The target is carbon monoxide dehydrogenase subunit G from Bacillota.

Target sequence: MHLHYDGELTIAAPQEKVWEFINDPARVGPCLPDLQQLDIKDERHFDAVVRIGVGPVRGRFRMEVELQPEEAPRRGGLRLRGSGMGSGLQLQARIELEPAGDGTTRFRWEADADVSGPLATVGGRLLDNQARKVTEQLFASIRASLENGARTGPAGSSAASEGA

Starting binder, a 90-residue miniprotein: MKLEVGKKYRMYQEFDGDVTVHEALLTKADGDRITLSVYVKWLDFYVVLNLEKIGDNRYKGIASVIILKNGKYEVFIQFEVYVRLEEINQ

Predicted complex (target, then binder):
């Protein structure tokens, strides 16, 4: 089963800070919802195990992630292979960052996924709901991490990123 | 607690130290073995849990995700579960 998702958000942080965050496995990996295990292999590769749940259905999903920076600090993506609950996932994501004024960043993304096994048979409605949950939680965690580090008033003389 | 077939119970399900709560219908009871059913309405599937008693109001066993496909109920996903039951008080 092939699925396509896309979205856009604005992050109250400078483009270079957003770029550095999302291309660092140690910083972006912990943003995964329900993360159970994170194993950083190198600067572009990490493995993760996440807990998946829909109502009383529970399981673990193992993922191998390769971060694919293409044109810093503007374009990149990732490739993901995953398995769990008898099912397989292959995903390619692309992202594009651009300035949105006043030290903010516009974050555009799209993802193409191929799902096989029992989860694909359950159907697109379950998968769409799960994808929406994961993306909402992931981007909320990314935004929170970046905005806590970048939320500063312009009046600070010691550092431009000083919190309130 | 005495279990009554056809009655709903509060089911506490543990997975990796996390506990979730569901409403489950008791559909079969035979000694230490019971069957519970949970309907996930917004996704239109059932989870059927075939369980064996392991302690006071505590059970373990196999849950199966069941979906209606082409006029037949089919099992798509199976997984191990640990649950604890409580009566539902009004």
């Amino acid at each position: 089963m092939h699925l396509h998702y896309d979205g856009e958000l604005t992050i109250a942080a400078p483009q270079e800070k957003v770029w550095e965050f999302i291309n660092d496995p140690a910083r972006v990996g912990p943003c995964l919802p329900d993360l159970q295990q994170l194993d950083i292999k190198d600067e572009r590769h990490f493995d993760a195990v996440v807990r998946i749940g829909v109502g009383p259905v529970r399981g673990r999903f193992r993922m191998e992630v390769e971060l694919q920076p293409e044109e810093a600090p503007r374009r990149g993506g990732l490739r993901l292979r995953g398995s769990g609950m008898g099912s397989g996932l292959q995903l390619q994501a692309r992202i594009e960052l651009e300035p949105a004024g006043d030290g903010t960043t516009r974050f555009r993304w799209e993802a193409d996924a191929d799902v096989s096994g029992p989860l694909a048979t359950v159907g697109g409605r379950l998968l769409d709901n799960q994808a929406r949950k994961v993306t909402e939680q992931l981007f909320a965690s990314i935004r929170a991490s970046l905005e806590n580090g970048a939320r500063t008033g312009p009046a600070g003389s010691s550092a431009a990123s000083e919190g309130a | 607690m005495k279990l009554e077939v056809g009655k709903k119970y509060r089911m506490y399900q543990e997975f990796d130290g996390d506990v979730t709560v569901h409403e489950a219908l008791l559909t079969k009871a035979d000694g230490d073995r019971i069957t519970l059913s949970v309907y996930v309405k917004w996704l239109d599937f059932y989870v059927v849990l075939n369980l064996e008693k392991i302690g006071d109001n505590r059970y373990k066993g196999i849950a199966s995700v069941i979906i209606l496909k082409n006029g037949k109920y089919e099992v798509f996903i199976q997984f191990e579960v640990y649950v604890r039951l409580e009566e539902i008080n009004q």

All structures and outcomes described here are computed predictions, not laboratory measurements.

## Step 1: Thr20Ser

With Thr20Ser, in its second strand, the binder is predicted to bind about as well as before. Serine keeps the hydroxyl and drops a methyl group, but neither version has a reliable placement on the target from which to read contacts. The starting design remains the reference, the best design so far.

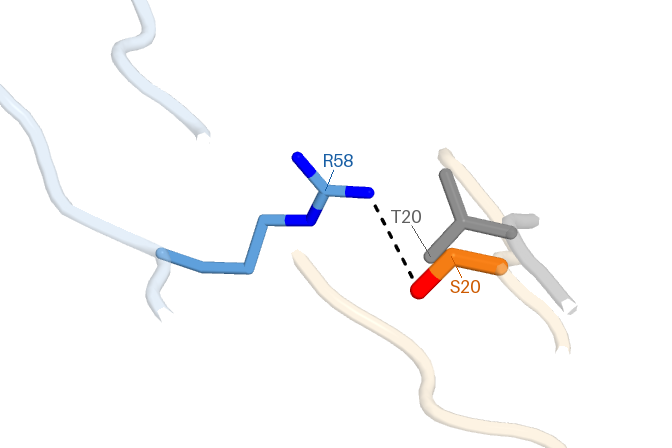
Thr20Ser is shown with target Arg58, the old side chain in gray, the new one in orange and the target in blue. Each close-up shows one of several predicted models, with close polar atoms joined by dashes; the description keeps to bonds found in a majority of the models.

## Step 2: Val38Phe

Val38Phe, in the third strand, is predicted to bind worse and is dropped. The ring may be too bulky here, although with both placements uncertain, contacts cannot confirm this.

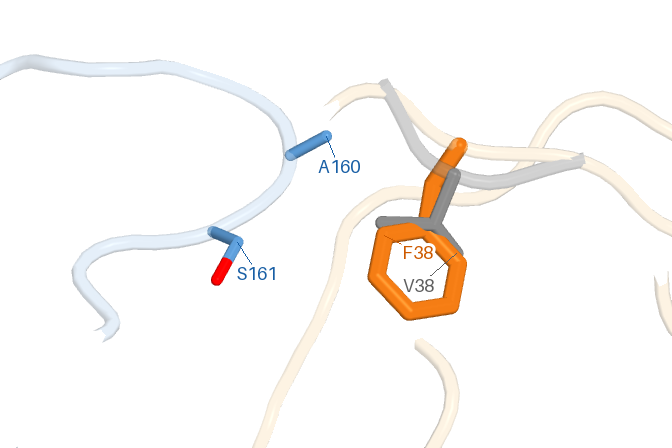
Val38Phe is shown with target Ala160 and Ser161, the old binder superimposed on the new pose.

## Step 3: Phe76Tyr

Phe76Tyr, in the sixth strand, leaves predicted binding essentially unchanged. With or without the added hydroxyl, the binder finds no well-defined position, and the reference stands.

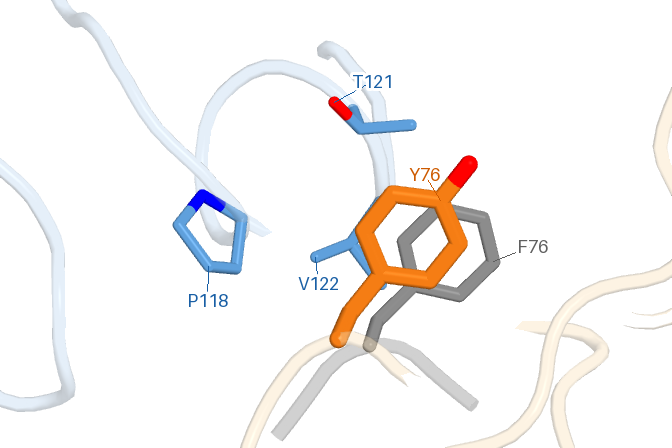
Phe76Tyr is shown with target Pro118, Thr121 and Val122.

## Step 4: Ile77Phe

Ile77Phe, one residue along, is predicted to bind better and becomes the reference. The binder now has a credible placement, with Phe77 resting against target Val57 and Met85. The broad ring plausibly spans these two nonpolar side chains more fully than isoleucine can.

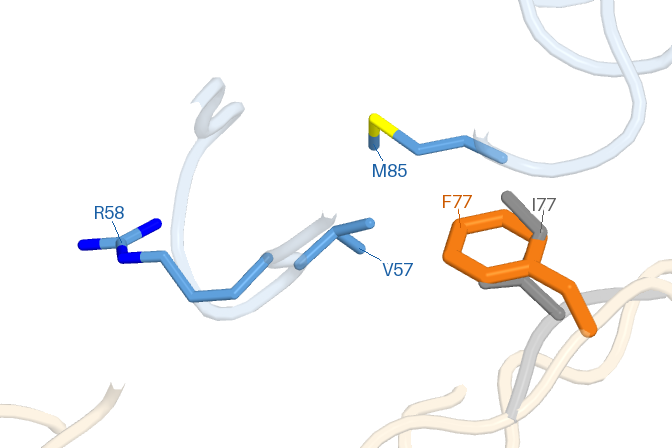
Ile77Phe is shown with target Val57, Arg58 and Met85, the old binder superimposed on the new pose.

## Step 5: Gln13Ile

Predicted binding is far worse with Gln13Ile, in the first strand. In the reference, Gln13 forms a hydrogen bond to the backbone of target Pro56. An isoleucine side chain cannot do so, and the placement becomes uncertain, suggesting that this directional bond helps align the partners. Glutamine stays.

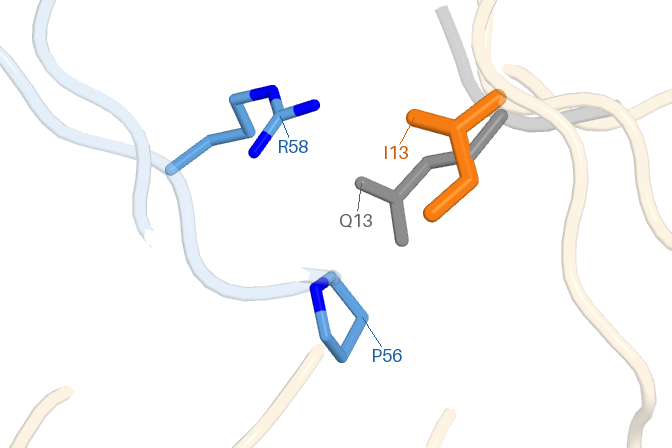
Gln13Ile is shown with target Pro56 and Arg58, the variant superimposed on the earlier pose.

## Step 6: Val47Leu

Val47Leu, in the fourth strand, is also predicted to bind far worse and is discarded. Val47 lies against target Pro56, whereas the leucine variant has no dependable orientation. Both residues are hydrophobic, so shape is the likely cause: leucine is longer and branches farther from the backbone.

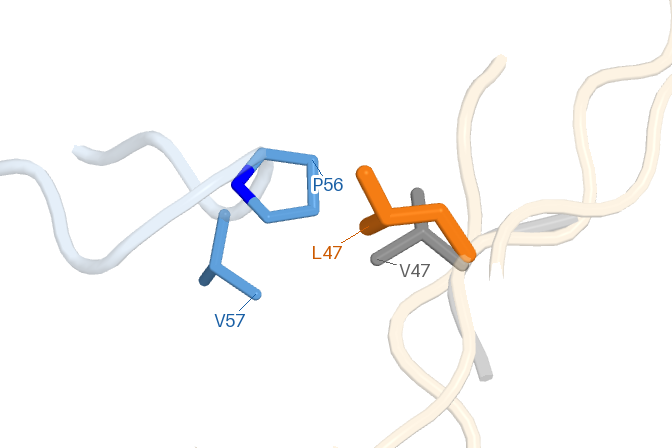
Val47Leu is shown with target Pro56 and Val57, the variant superimposed on the earlier pose.

## Step 7: His22Phe

The second-strand change His22Phe is predicted to bind worse. His22 contacts target Gly55 and Pro56, and with phenylalanine the complex is no longer well defined. The smaller, polar ring, which is retained, may better suit the exposed backbone of this target loop.

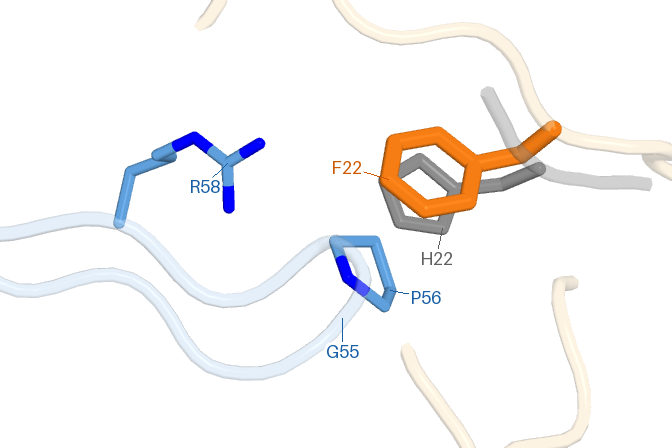
His22Phe is shown with target Gly55, Pro56 and Arg58.

## Step 8: Phe45Leu

Phe45Leu, in the fourth strand, is predicted to bind better and joins Phe77 in the reference. Phe45 presses against target Val57, which leucine only grazes, and binder Thr20 also loses its packing against target Arg58. These losses do not explain the gain, though a smaller side chain might ease crowding.

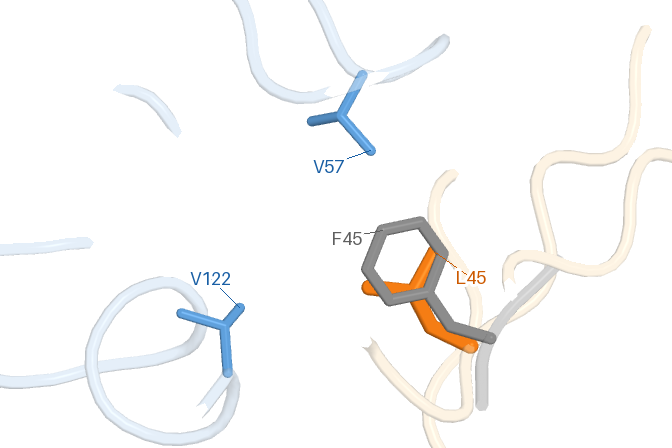
Phe45Leu is shown with target Val57 and Val122.

## Step 9: Val40Ile

With Val40Ile, in the third strand, the design is predicted to bind worse, so valine stays. Either residue contacts target Pro56. Elsewhere, binder Trp42 gains contact with target Asn129, but binder Asp16 loses a backbone hydrogen bond to target Arg51, and binder Asp18 its salt bridge to target Arg58. The extra carbon may nudge the binder enough to break these polar links.

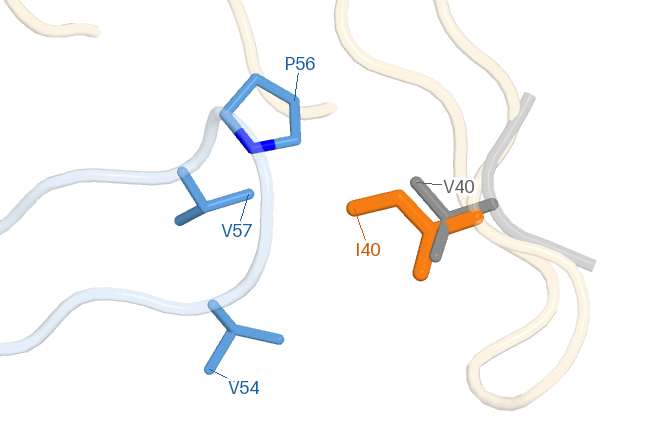
Val40Ile is shown with target Val54, Pro56 and Val57, the old binder superimposed on the new pose.

## Step 10: Phe79Glu

Phe79Glu, in the sixth strand, is predicted to bind far worse and is not kept. The ring covers target Val57 and Arg58; glutamate instead hydrogen-bonds to the Arg58 backbone, and the binder shifts. New contacts form with target Gly53, Val54 and Pro56, but binder Phe15 leaves target Gly59 and Arg60, and binder Asp16 loses its bond to target Arg51. The gains apparently cannot repay these losses and the cost of a charge on a largely nonpolar patch.

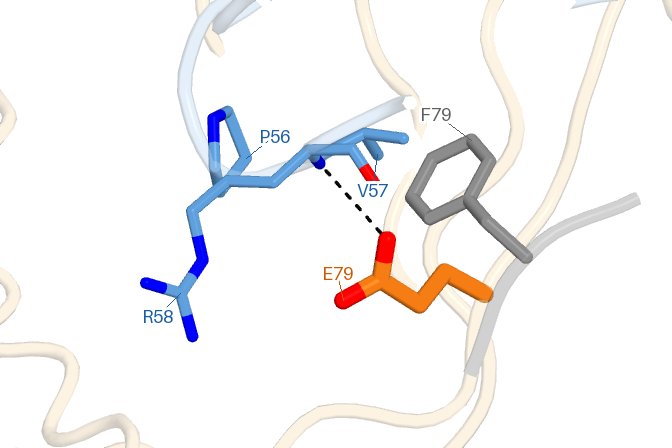
Phe79Glu is shown with target Pro56, Val57 and Arg58.

## Step 11: Phe76Leu

Phe76Leu is predicted to bind far better and is carried into the reference. Phe76 sits against target Pro118, while leucine only brushes Pro118, Thr121 and Val122 in that helical region. Other binder residues now reach the target's helical surface: Trp42 meets Asn129, Leu45 meets Val122 and Phe77 meets Leu119. An aromatic ring at position 76 may hold the surfaces apart, which would also fit tyrosine's lack of benefit earlier.

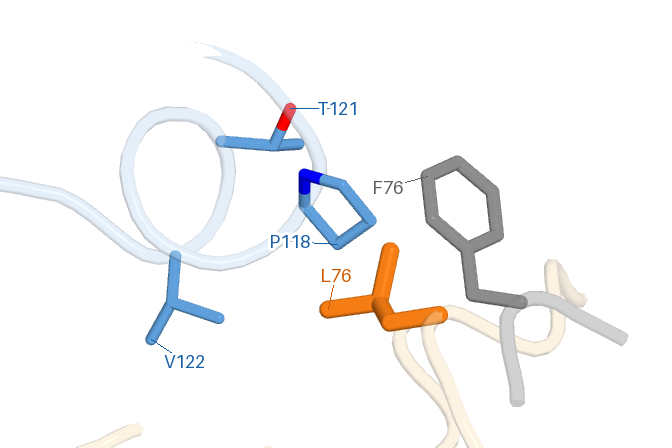
Phe76Leu is shown with target Pro118, Thr121 and Val122.

## Step 12: Leu43Arg

The loop change Leu43Arg makes predicted binding far worse and is set aside. Leu43 contacts target Leu126; arginine instead lies against target Val122 and hydrogen-bonds to its backbone. Its binder neighbour Trp42 loses contact with target Val54 and Asn129, along with a backbone hydrogen bond to target Arg125. Accommodating the long, charged side chain seems to dislodge the tryptophan.

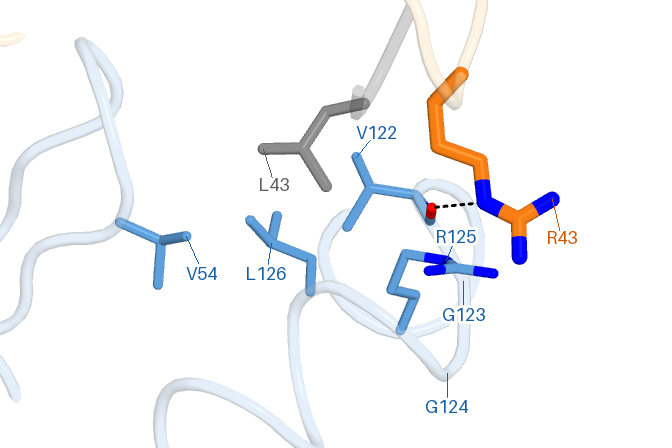
Leu43Arg is shown with target Val54 and the stretch from Val122 to Leu126.

## Step 13: Phe15Asn

Phe15Asn, in the first strand, is predicted to bind worse. Phe15 spreads across target Arg51, Arg58, Gly59 and Arg60, but asparagine reaches only Arg58, and binder Asp18 stops packing against target Arg51. Arginines offer flat faces and aliphatic stems as well as charge, which probably makes this patch suit a ring. Phenylalanine stays.

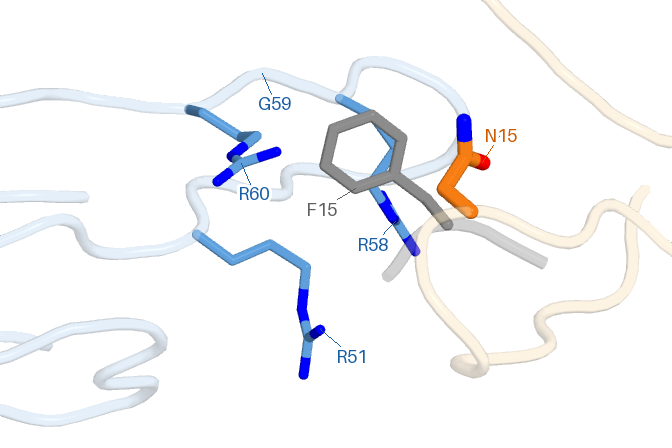
Phe15Asn is shown with target Arg51, Arg58, Gly59 and Arg60.

## Step 14: Val38Leu

Val38Leu is predicted to bind much like the reference and is not adopted. Both side chains contact target Pro56, so there appears to be more room here than at binder position 47.

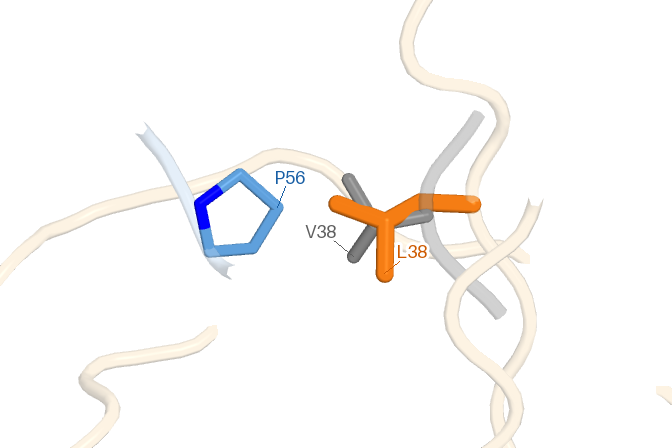
Val38Leu is shown with target Pro56.

## Step 15: Val38Thr

Val38Thr likewise makes little difference to predicted binding, and valine remains. Threonine has a similar shape and preserves the contact with target Pro56. The position seems to accept modest differences in size or polarity; only phenylalanine, tried in the starting design, fares worse.

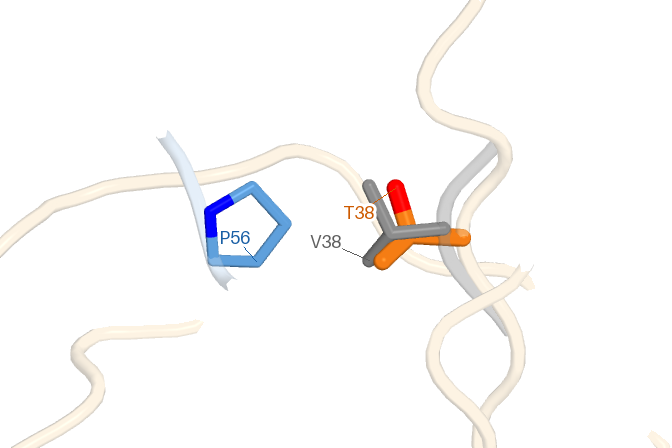
Val38Thr is shown with target Pro56.

## Step 16: Phe77Asp

With Phe77Asp, the design is predicted to bind far worse, and the reference holds. Phe77 nestles among target Val57, Met85 and Leu119, whereas the aspartate variant cannot be placed reliably. A short, charged side chain presumably neither fills this hydrophobic site nor gives up its water easily.

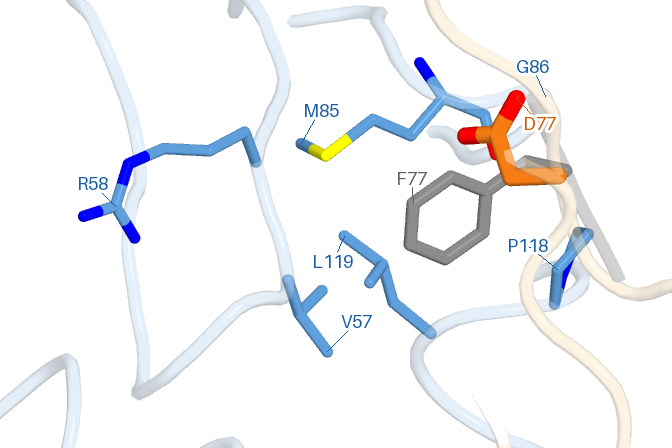
Phe77Asp is shown with target residues including Val57, Met85 and Leu119, the variant superimposed on the earlier pose.

## What the target asks of a binder

The best design carries Phe45Leu, Phe76Leu and Ile77Phe. It has a confidently modelled interface and is predicted to bind far better than the start.

Final sequence: MKLEVGKKYRMYQEFDGDVTVHEALLTKADGDRITLSVYVKWLDLYVVLNLEKIGDNRYKGIASVIILKNGKYEVLFQFEVYVRLEEINQ

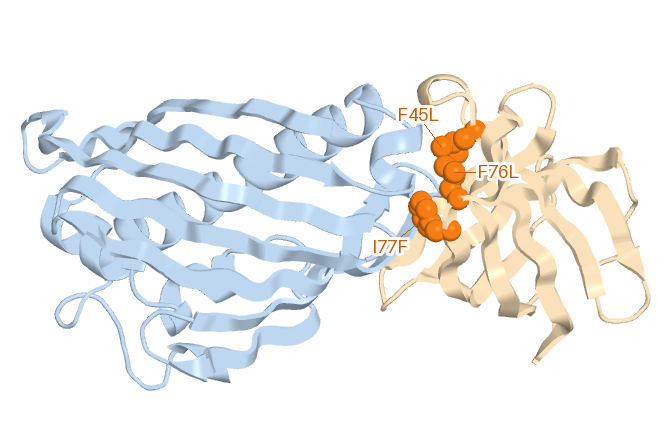
The final complex is shown with the target in pale blue, the binder in pale orange and the side chains that differ from the start as orange spheres.

The predictions favor a binder whose strands fit closely around target Pro56 and Val57. Binder Gln13 supplies a hydrogen bond to the proline's backbone, while His22, Val40 and Val47 pack around that residue. Both valines are best left small, whereas binder position 38 is more tolerant.

Aromatic rings are favored at three binder positions: 77 for the hydrophobic patch of target Val57, Met85 and Leu119, 79 for target Val57 and Arg58, and 15 for the arginine-rich surface. There, binder Asp16 and Asp18 add salt bridges to target Arg60 and Arg58, respectively. Facing the target's helical surface, leucine is preferred at binder positions 43, 45 and 76, with Trp42 reaching target Val54, Arg125 and Asn129.

The predictions disfavor the charged replacements tried at binder positions 43, 77 and 79, the loss of the polar side chains at 13 and 22, and bulky rings at 38, 45 and 76.